User: Let's work through a binder for malate dehydrogenase from a bacterium; the stretch shown may be only one domain of the enzyme. The binder is a minibinder of 73 residues.
Target sequence: MTLKPPVRIAVTGAAGQIAYATLFRIAGGIMLGRDQPVILQLLDLPQAQQALRGVIMEMQDCAFPLLADIFATDDPEVAFKDADIALLIGARPRTQGMERADLLHANAEIFKIQGAALNKVANRNVKVLVVGNPANTNAYIAMKSAPDIPPENFTALMRLDHHRAVS
Starting design: MKYKDVLKHMDKKLNFLPFAYDGLIFLIWKIADGVYEVIIFDEDTEEQLARGIIYEDDEEGFEALVEEAERRR

Folding the sequences together gives this model.
Amino acid sequence: MTLKPPVRIAVTGAAGQIAYATLFRIAGGIMLGRDQPVILQLLDLPQAQQALRGVIMEMQDCAFPLLADIFATDDPEVAFKDADIALLIGARPRTQGMERADLLHANAEIFKIQGAALNKVANRNVKVLVVGNPANTNAYIAMKSAPDIPPENFTALMRLDHHRAVS
Amino acid sequence: MKYKDVLKHMDKKLNFLPFAYDGLIFLIWKIADGVYEVIIFDEDTEEQLARGIIYEDDEEGFEALVEEAERRR
Repeated sequence: MTLKPPVRIAVTGAAGQIAYATLFRIAGGIMLGRDQPVILQLLDLPQAQQALRGVIMEMQDCAFPLLADIFATDDPEVAFKDADIALLIGARPRTQGMERADLLHANAEIFKIQGAALNKVANRNVKVLVVGNPANTNAYIAMKSAPDIPPENFTALMRLDHHRAVS
Repeated sequence: MKYKDVLKHMDKKLNFLPFAYDGLIFLIWKIADGVYEVIIFDEDTEEQLARGIIYEDDEEGFEALVEEAERRR
């Protein structure tokens, strides 16, 4: 089987458990196929970088044939550089006593910064999936901060609790 | 929520179905024909609550996995 050129996948919130589960399935070829190598570009906060180095070591020990490269950074412009896919996982966790408005402002800043970085350095046809809650709001903010990326390339995590149950 | 209705949302080319329901995040990976890996997380804390291999016609297995996740959050 002839391998395709690598696809660059940026993953934010990369030290978290959702990212952890996702990274291993992508590297194993489940998401994009057994002929599609990937480069994993991991973003998280500065204080999470030691944890990310541990995840990288674990993934390197697995010797995934499709994992062409993996690196960690706390700089969104490094993480999103030439990205073909961006998985925006995680958002500001709500702390006890935090008002809804304060949480929305903190998340807005995160997704403004990430959207601007995507706009500046990502592949022009990058596909962006926003998982961080509230995903619809955060996807909108990222999209508005990335005017040079087609709006249809932004997807919020699908919600199924708006579907009526069949009884 | 019925497992069969959930699985109809999966794009055949991607083998991956992420979604949210009732304060939970689901990641479903198609690992073989009729064989799925389901992983469930708390939407707020993002901690993994449950994981299982659930065949496509196993409504009871899916329901049991969701119940396990609900007990742990």
How does the starting design sit on the target?

Reply: First, a caution: structures and rankings alike are computed, the rankings coming from how a structure prediction model scores each variant's interface, and nothing has been measured. In the model, the binder's first strand, residues 16 to 21, runs along the target's strand around L157 to L160. The binder's A20 makes backbone hydrogen bonds with the target's M158 and L160, while F19 and Y21 add aromatic contact nearby. A second patch is greasy: the binder's I25, W29 and F41 cover the target's helix residues I18 and T22 and the loop residues I30 and M31. Charge frames all this. The binder's E37 forms a salt bridge with the target's R25, and its E43 forms one with R159. The binder's N15 also uses its side chain to hydrogen-bond the backbone of the target's I30.

User: The first variant carries two substitutions, E46H and E70K. E46 is in a loop against the target's I18, and E70 is on the second helix, away from the target. What happens?

Reply: The pair ranks higher than the starting design, so both substitutions are carried forward and this variant becomes the reference. E46 rests on the target's I18; H46 keeps that contact and adds I89. Histidine's ring probably suits these two aliphatic side chains better than a charged carboxylate does. K70 touches nothing on the target, just like E70, so the contacts give it no visible role, but the two were not separated.

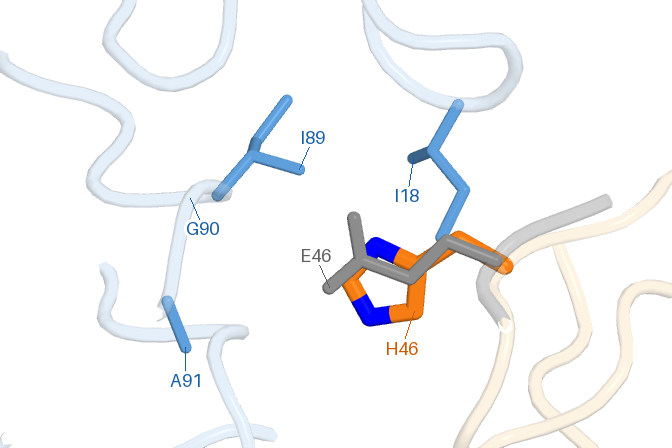
Close-up of E46H, with the old side chain in gray, the new one in orange and the target's I18, I89, G90 and A91 in blue. Throughout, dashed lines are the polar contacts of just the one model drawn; the description keeps to bonds found in a majority of the models.

User: Next, L14D with L17V. L14 is in the loop before the first strand, near the target's I30, M31 and L32; L17 is on that strand, near M158. One substitution brings in a charge, the other trims a side chain.

Reply: This variant is predicted to bind far worse, and the reference stays as it was. Both leucines make only light contact in the reference, and the model no longer places the variant confidently, so there are no new contacts to read. A likely reason is that aspartate puts a negative charge beside three hydrophobic target residues. L17V is a milder change, but its share of the loss is unknown.

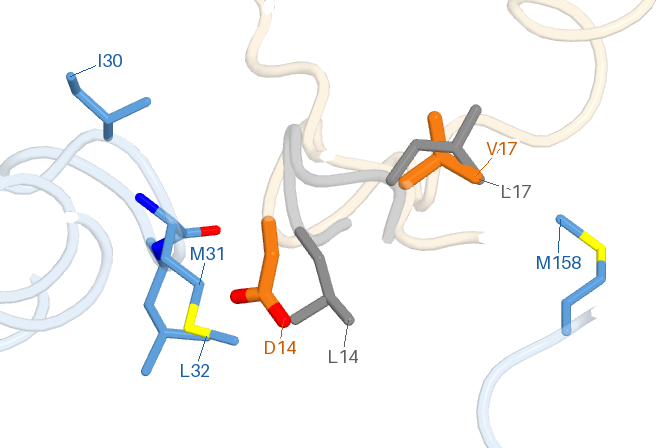
Close-up of L14D and L17V, laid onto the earlier design's pose, with the target's I30, M31, L32 and M158.

User: What about K13E, which reverses a charge in the same loop, at the edge of the target's M31?

Reply: It is predicted to be tolerated, ranking level with the reference, and is not carried forward. K13 only grazes M31, and E13 does the same. With no charged partner for either side chain, the sign of the charge probably matters little here.

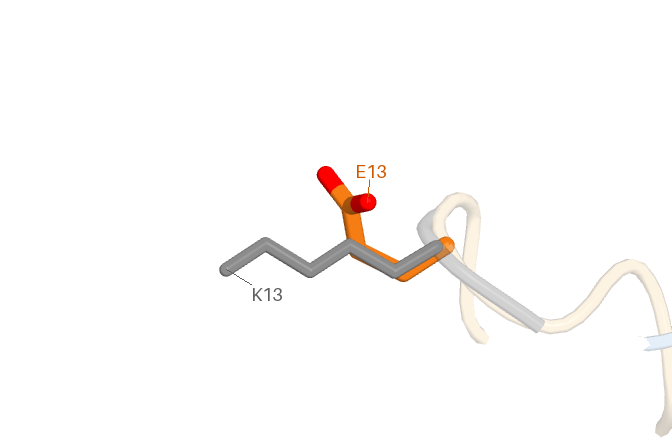
Close-up of K13E; no target residue is close enough to be drawn.

User: And R72N, near the end of the second helix?

Reply: The calculation ranks it about even with the reference, which is kept. Neither R72 nor N72 has a steady contact with the target, so a neutral result is what one would expect from a position outside the interface.

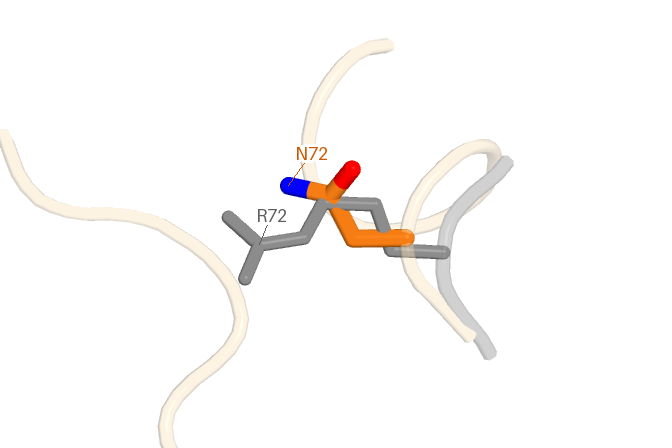
Close-up of R72N; no target residue is close enough to be drawn.

User: Now a pair on neighboring strands: P18S and K30L. P18 lies against the target's L157, and K30 is at the fringe of I30.

Reply: The pair is disfavored by the calculation, and the reference is unchanged. P18 makes a firm contact with L157, whereas S18 has only a loose one with L157 and M158. Serine is small and polar, so it probably covers this hydrophobic spot poorly. L30 touches I30 as lightly as K30 did, which draws attention to position 18, though the pair can't prove it. Elsewhere, the binder's L14 gains contact with M31 while V6 loses L160.

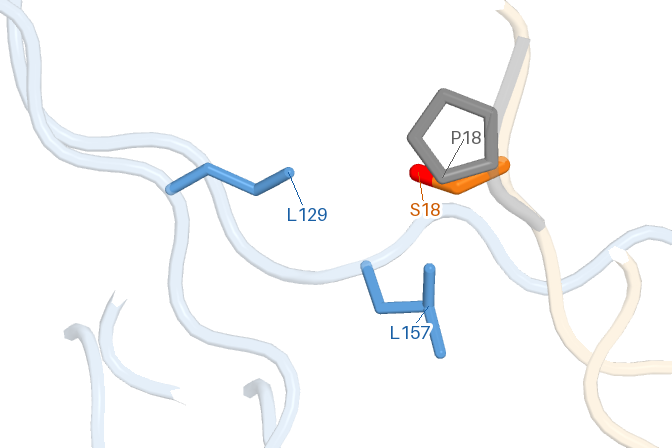
Close-up of P18S, with the target's L129 and L157.

User: D44E keeps the charge and lengthens the side chain. D44 is in a loop, hydrogen-bonded to the target's N133. Does the extra length matter?

Reply: Hardly: the variant ranks about the same, and D44 remains in the reference. The contact does change, since E44 gives up the hydrogen bond to N133 and forms a salt bridge with the target's R94. One polar contact seems to stand in for the other.

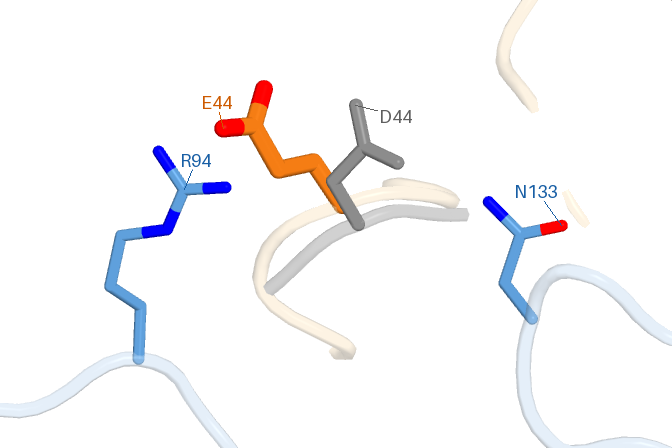
Close-up of D44E, with the target's R94 and N133.

User: Back to position 18, this time alone: P18I, a branched aliphatic side chain facing L157.

Reply: P18I is predicted to be advantageous. It is carried forward, so the reference now has H46, K70 and I18. P18 reaches only L157, while I18 packs against both L157 and V131. A larger hydrophobic side chain probably fills this greasy spot better. The binder's L27 and F41 also gain contact with the target's A21, while M1 and V6 lose L160, so the gain comes with a small shift in contacts elsewhere.

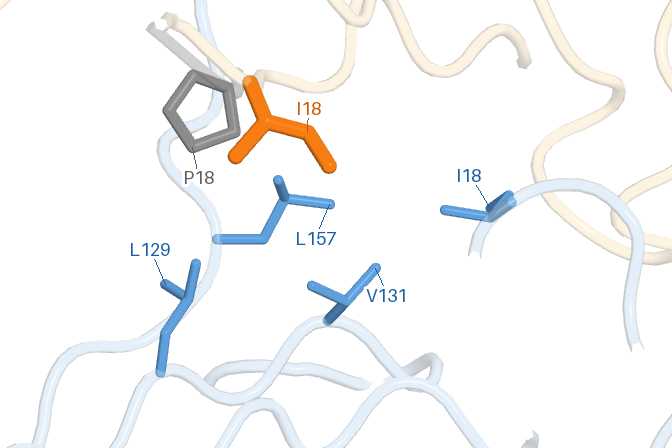
Close-up of P18I, with the target's I18, L129, V131 and L157.

User: W29L replaces the large aromatic on the second strand, which covers the target's T22, R25, I30 and M31. Is all that surface needed?

Reply: Apparently not all of it, since the variant ranks level with the reference, which keeps W29. L29 loses T22 but still covers R25, I30 and M31. Leucine is smaller yet still hydrophobic, which may be enough. The binder's N15 and L27 also lose some packing, on I30 and A21, without a visible penalty.

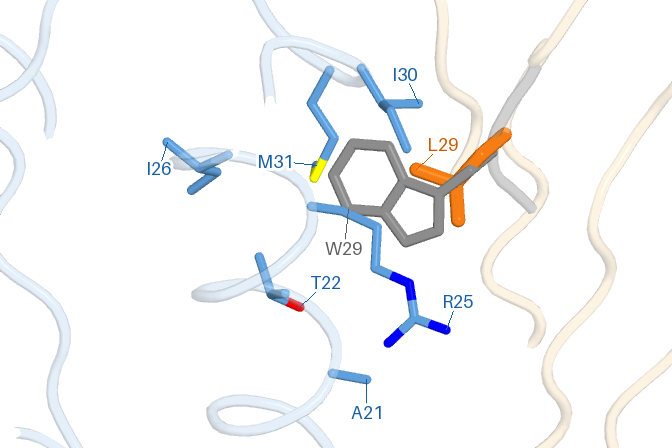
Close-up of W29L, with the target's A21, T22, R25, I26, I30 and M31.

User: Then I18Y together with G23E. The binder's I18 packs on V131 and L157, and its G23 is in a loop near the target's D161 and R164.

Reply: Together they are predicted to bind worse, so neither is kept. Y18 holds on to L157 and gains a hydrogen bond to the target's T22, but it loses V131. Tyrosine's bulk and hydroxyl may fit this aliphatic spot less well than isoleucine. E23 loses even the faint contact G23 had, and its charge could count against it near D161. N15 also loses its hydrogen bond to the backbone of I30. The two substitutions can't be told apart here.

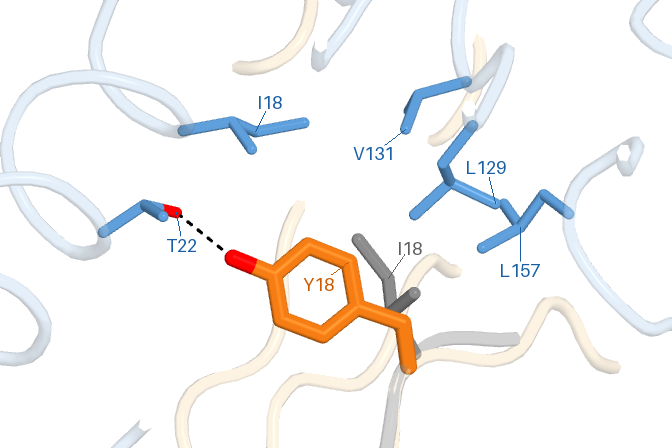
Close-up of I18Y, with the target's I18, T22, L129, V131 and L157.

User: The next variant alters both acids that face arginines: E37Y, opposite the target's R25, and E43Q, opposite R159 and beside N133.

Reply: It ranks far lower than the reference, which stays put. Y37 still lies against R25, but the salt bridge is gone. Q43 keeps N133 and gains a hydrogen bond to it, yet loses the salt bridge with R159. Neither tyrosine nor glutamine carries the negative charge that would balance an arginine, and two such losses at once plausibly account for the size of the drop. How it divides between them is open.

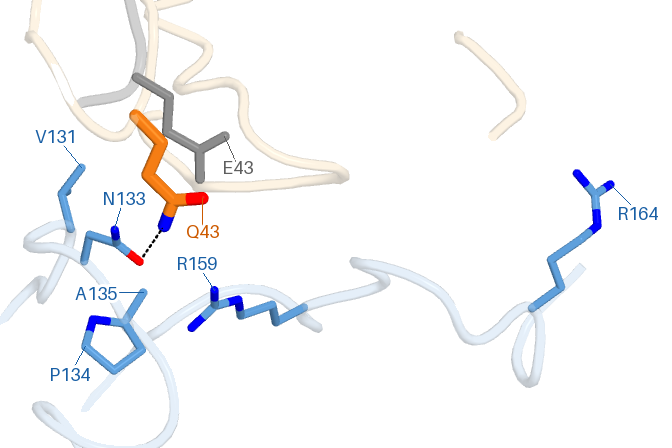
Close-up of E43Q, with the target's V131, N133, P134, A135, R159 and R164.

User: A20G removes a methyl group from the strand residue that pairs with the target's M158 and L160. What does that do?

Reply: It makes little difference: the calculation puts it alongside the reference, and A20 is retained. G20 loses the packing on L157 and R159 but keeps the backbone hydrogen bonds with M158 and L160. Those bonds don't depend on the side chain, which probably explains the tolerance.

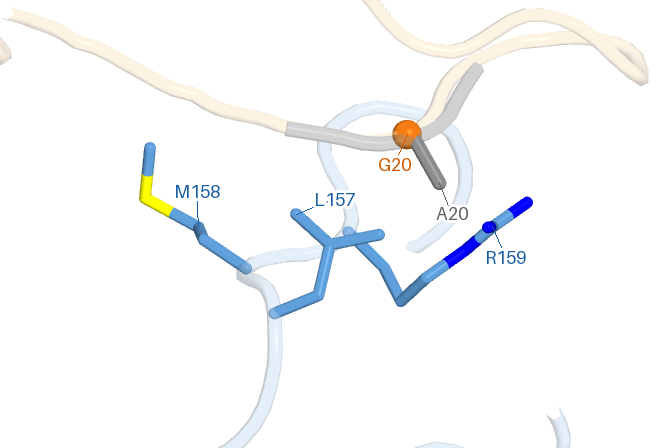
Close-up of A20G, with the target's L157, M158 and R159.

User: Now the two acids again, with different replacements: E37D, which shortens the side chain but keeps its charge, and E43L, which makes the other hydrophobic.

Reply: The calculation shows a predicted loss, and the reference carries on unchanged. D37 keeps the salt bridge with R25. L43 still packs on N133 but can't pair with R159, so the missing charge at 43 is the likelier cause, although the pair doesn't isolate it. New contacts from the binder's F16 to L129 and D44 to R94 don't make up the difference.

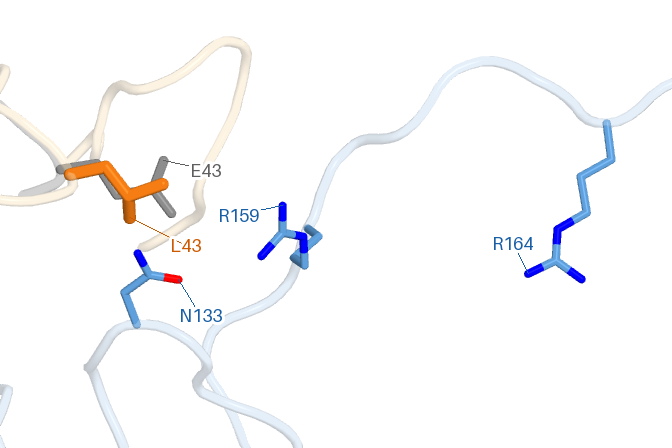
Close-up of E43L, with the target's N133, R159 and R164.

User: N15M is a single change in the loop before the first strand. N15 hydrogen-bonds the backbone of I30 and packs on that residue; methionine would offer a longer, greasier side chain.

Reply: Methionine is predicted to be damaging here, and N15 stays. M15 only skims I30 and M31, and the hydrogen bond is lost. Methionine can't replace that bond, and its added hydrophobic surface finds little to cover. Because this substitution stands alone, the loss can be assigned to it.

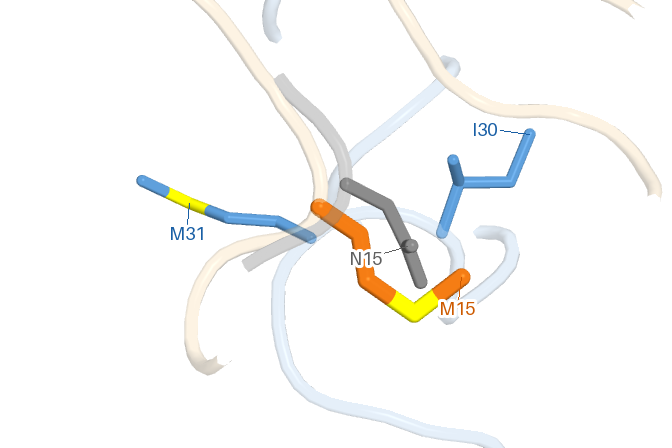
Close-up of N15M, with the target's I30 and M31.

User: I39V trims one carbon from a third-strand residue at the edge of the target's A21. Is that noticeable?

Reply: Barely, if at all. The variant scores on a par with the reference, which keeps I39. Both side chains have the same slight contact with A21, and two branched aliphatics this similar would be expected to behave alike.

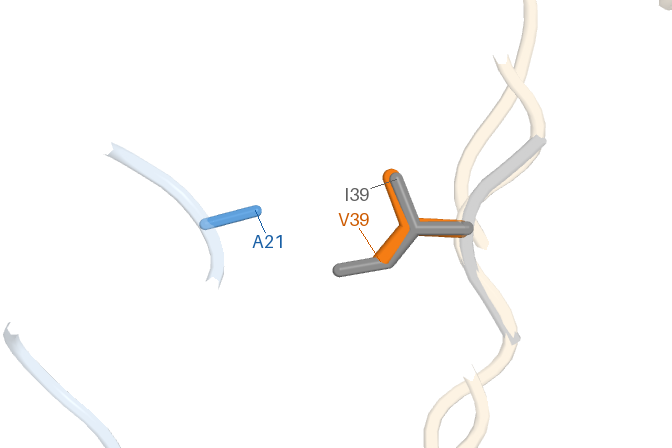
Close-up of I39V, with the target's A21.

User: E47F is a bigger swing, from charged to aromatic, in the loop near the target's Q17.

Reply: Even so, it is predicted to be tolerated, neither gaining nor losing, and it is not adopted. F47 touches Q17 as lightly as E47 did. The new ring finds no firm hydrophobic partner, which probably explains why it adds nothing.

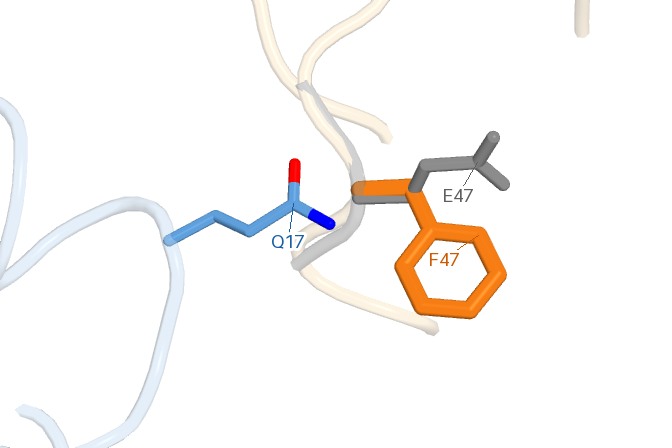
Close-up of E47F, with the target's Q17.

User: H9N is on the first helix, where H9 packs on the target's M158 and L160.

Reply: The ranking is essentially unchanged, and H9 remains. N9 keeps M158 but loses L160, as one might expect from a smaller side chain. That contact seems to count for little in the prediction.

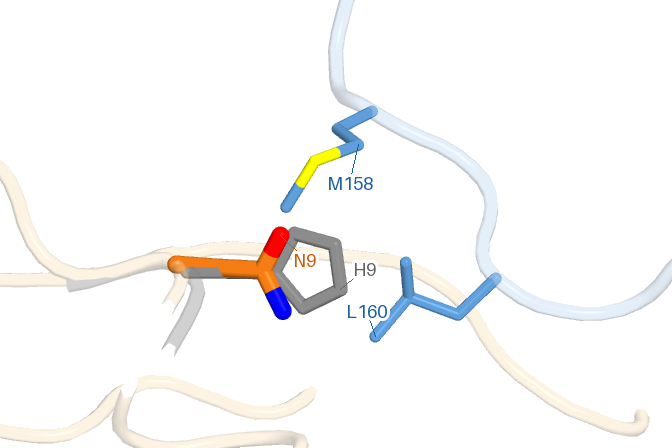
Close-up of H9N, with the target's M158 and L160.

User: And A20Y with E43K: a large aromatic on the pairing strand, and a reversed charge opposite R159.

Reply: This variant ranks lower, so the reference holds. Y20 keeps the backbone hydrogen bonds and the contact with R159 but loses L157. K43 still packs on N133, but its positive charge now faces R159, where like charges should repel. That is a plausible cause, though the tyrosine may contribute. The binder's H46 also loses I89.

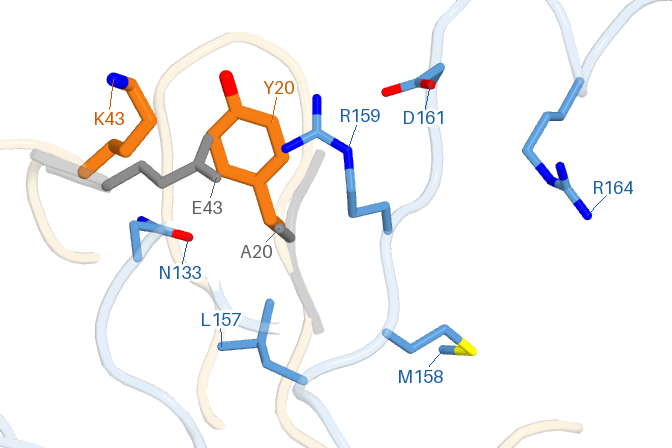
Close-up of A20Y and E43K, with the target's N133, L157, M158, R159, D161 and R164.

User: So which design comes out on top, and what does this target want from a binder?

Reply: The best is the starting design with E46H, E70K and P18I, and it is predicted to bind far better than the start.
Final design: MKYKDVLKHMDKKLNFLIFAYDGLIFLIWKIADGVYEVIIFDEDTHEQLARGIIYEDDEEGFEALVEEAKRRR

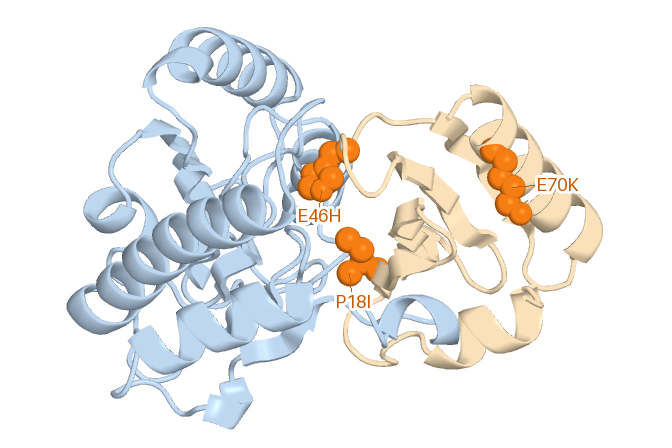
The whole final complex, with the target in pale blue, the binder in pale orange and the side chains that differ from the start as orange spheres.

The predictions favor a binder whose first strand pairs with the target's backbone at M158 and L160. At position 20 on that strand a small residue is enough, as glycine does about as well as alanine; tyrosine is doubtful, having been tried only alongside E43K. Position 18 wants a bulky aliphatic side chain against V131 and L157. Isoleucine beats proline there on its own, while serine and tyrosine appear only in pairs that rank lower.

Position 15 wants asparagine's hydrogen bond to the backbone of I30, which methionine can't supply. Near I30, M31 and L32, keeping position 14 hydrophobic looks prudent, though L14D was never separated from L17V. Position 29 needs hydrophobic cover, and leucine serves about as well as tryptophan.

The target's arginines call for acids. Glutamate at 43 faces R159, and all three variants that replace it rank lower, each with a second substitution. An acid at 37 suits R25, but no variant tests that position alone. Histidine at 46 looks helpful beside I18 and I89, with the caveat that it arrived with E70K.

What to avoid, then, is losing negative charge opposite the arginines, putting charge against the greasy loop, or giving up the hydrogen bond at 15. Positions 13, 39, 47 and 72 touch the target lightly or not at all, and the single changes tried there make little predicted difference.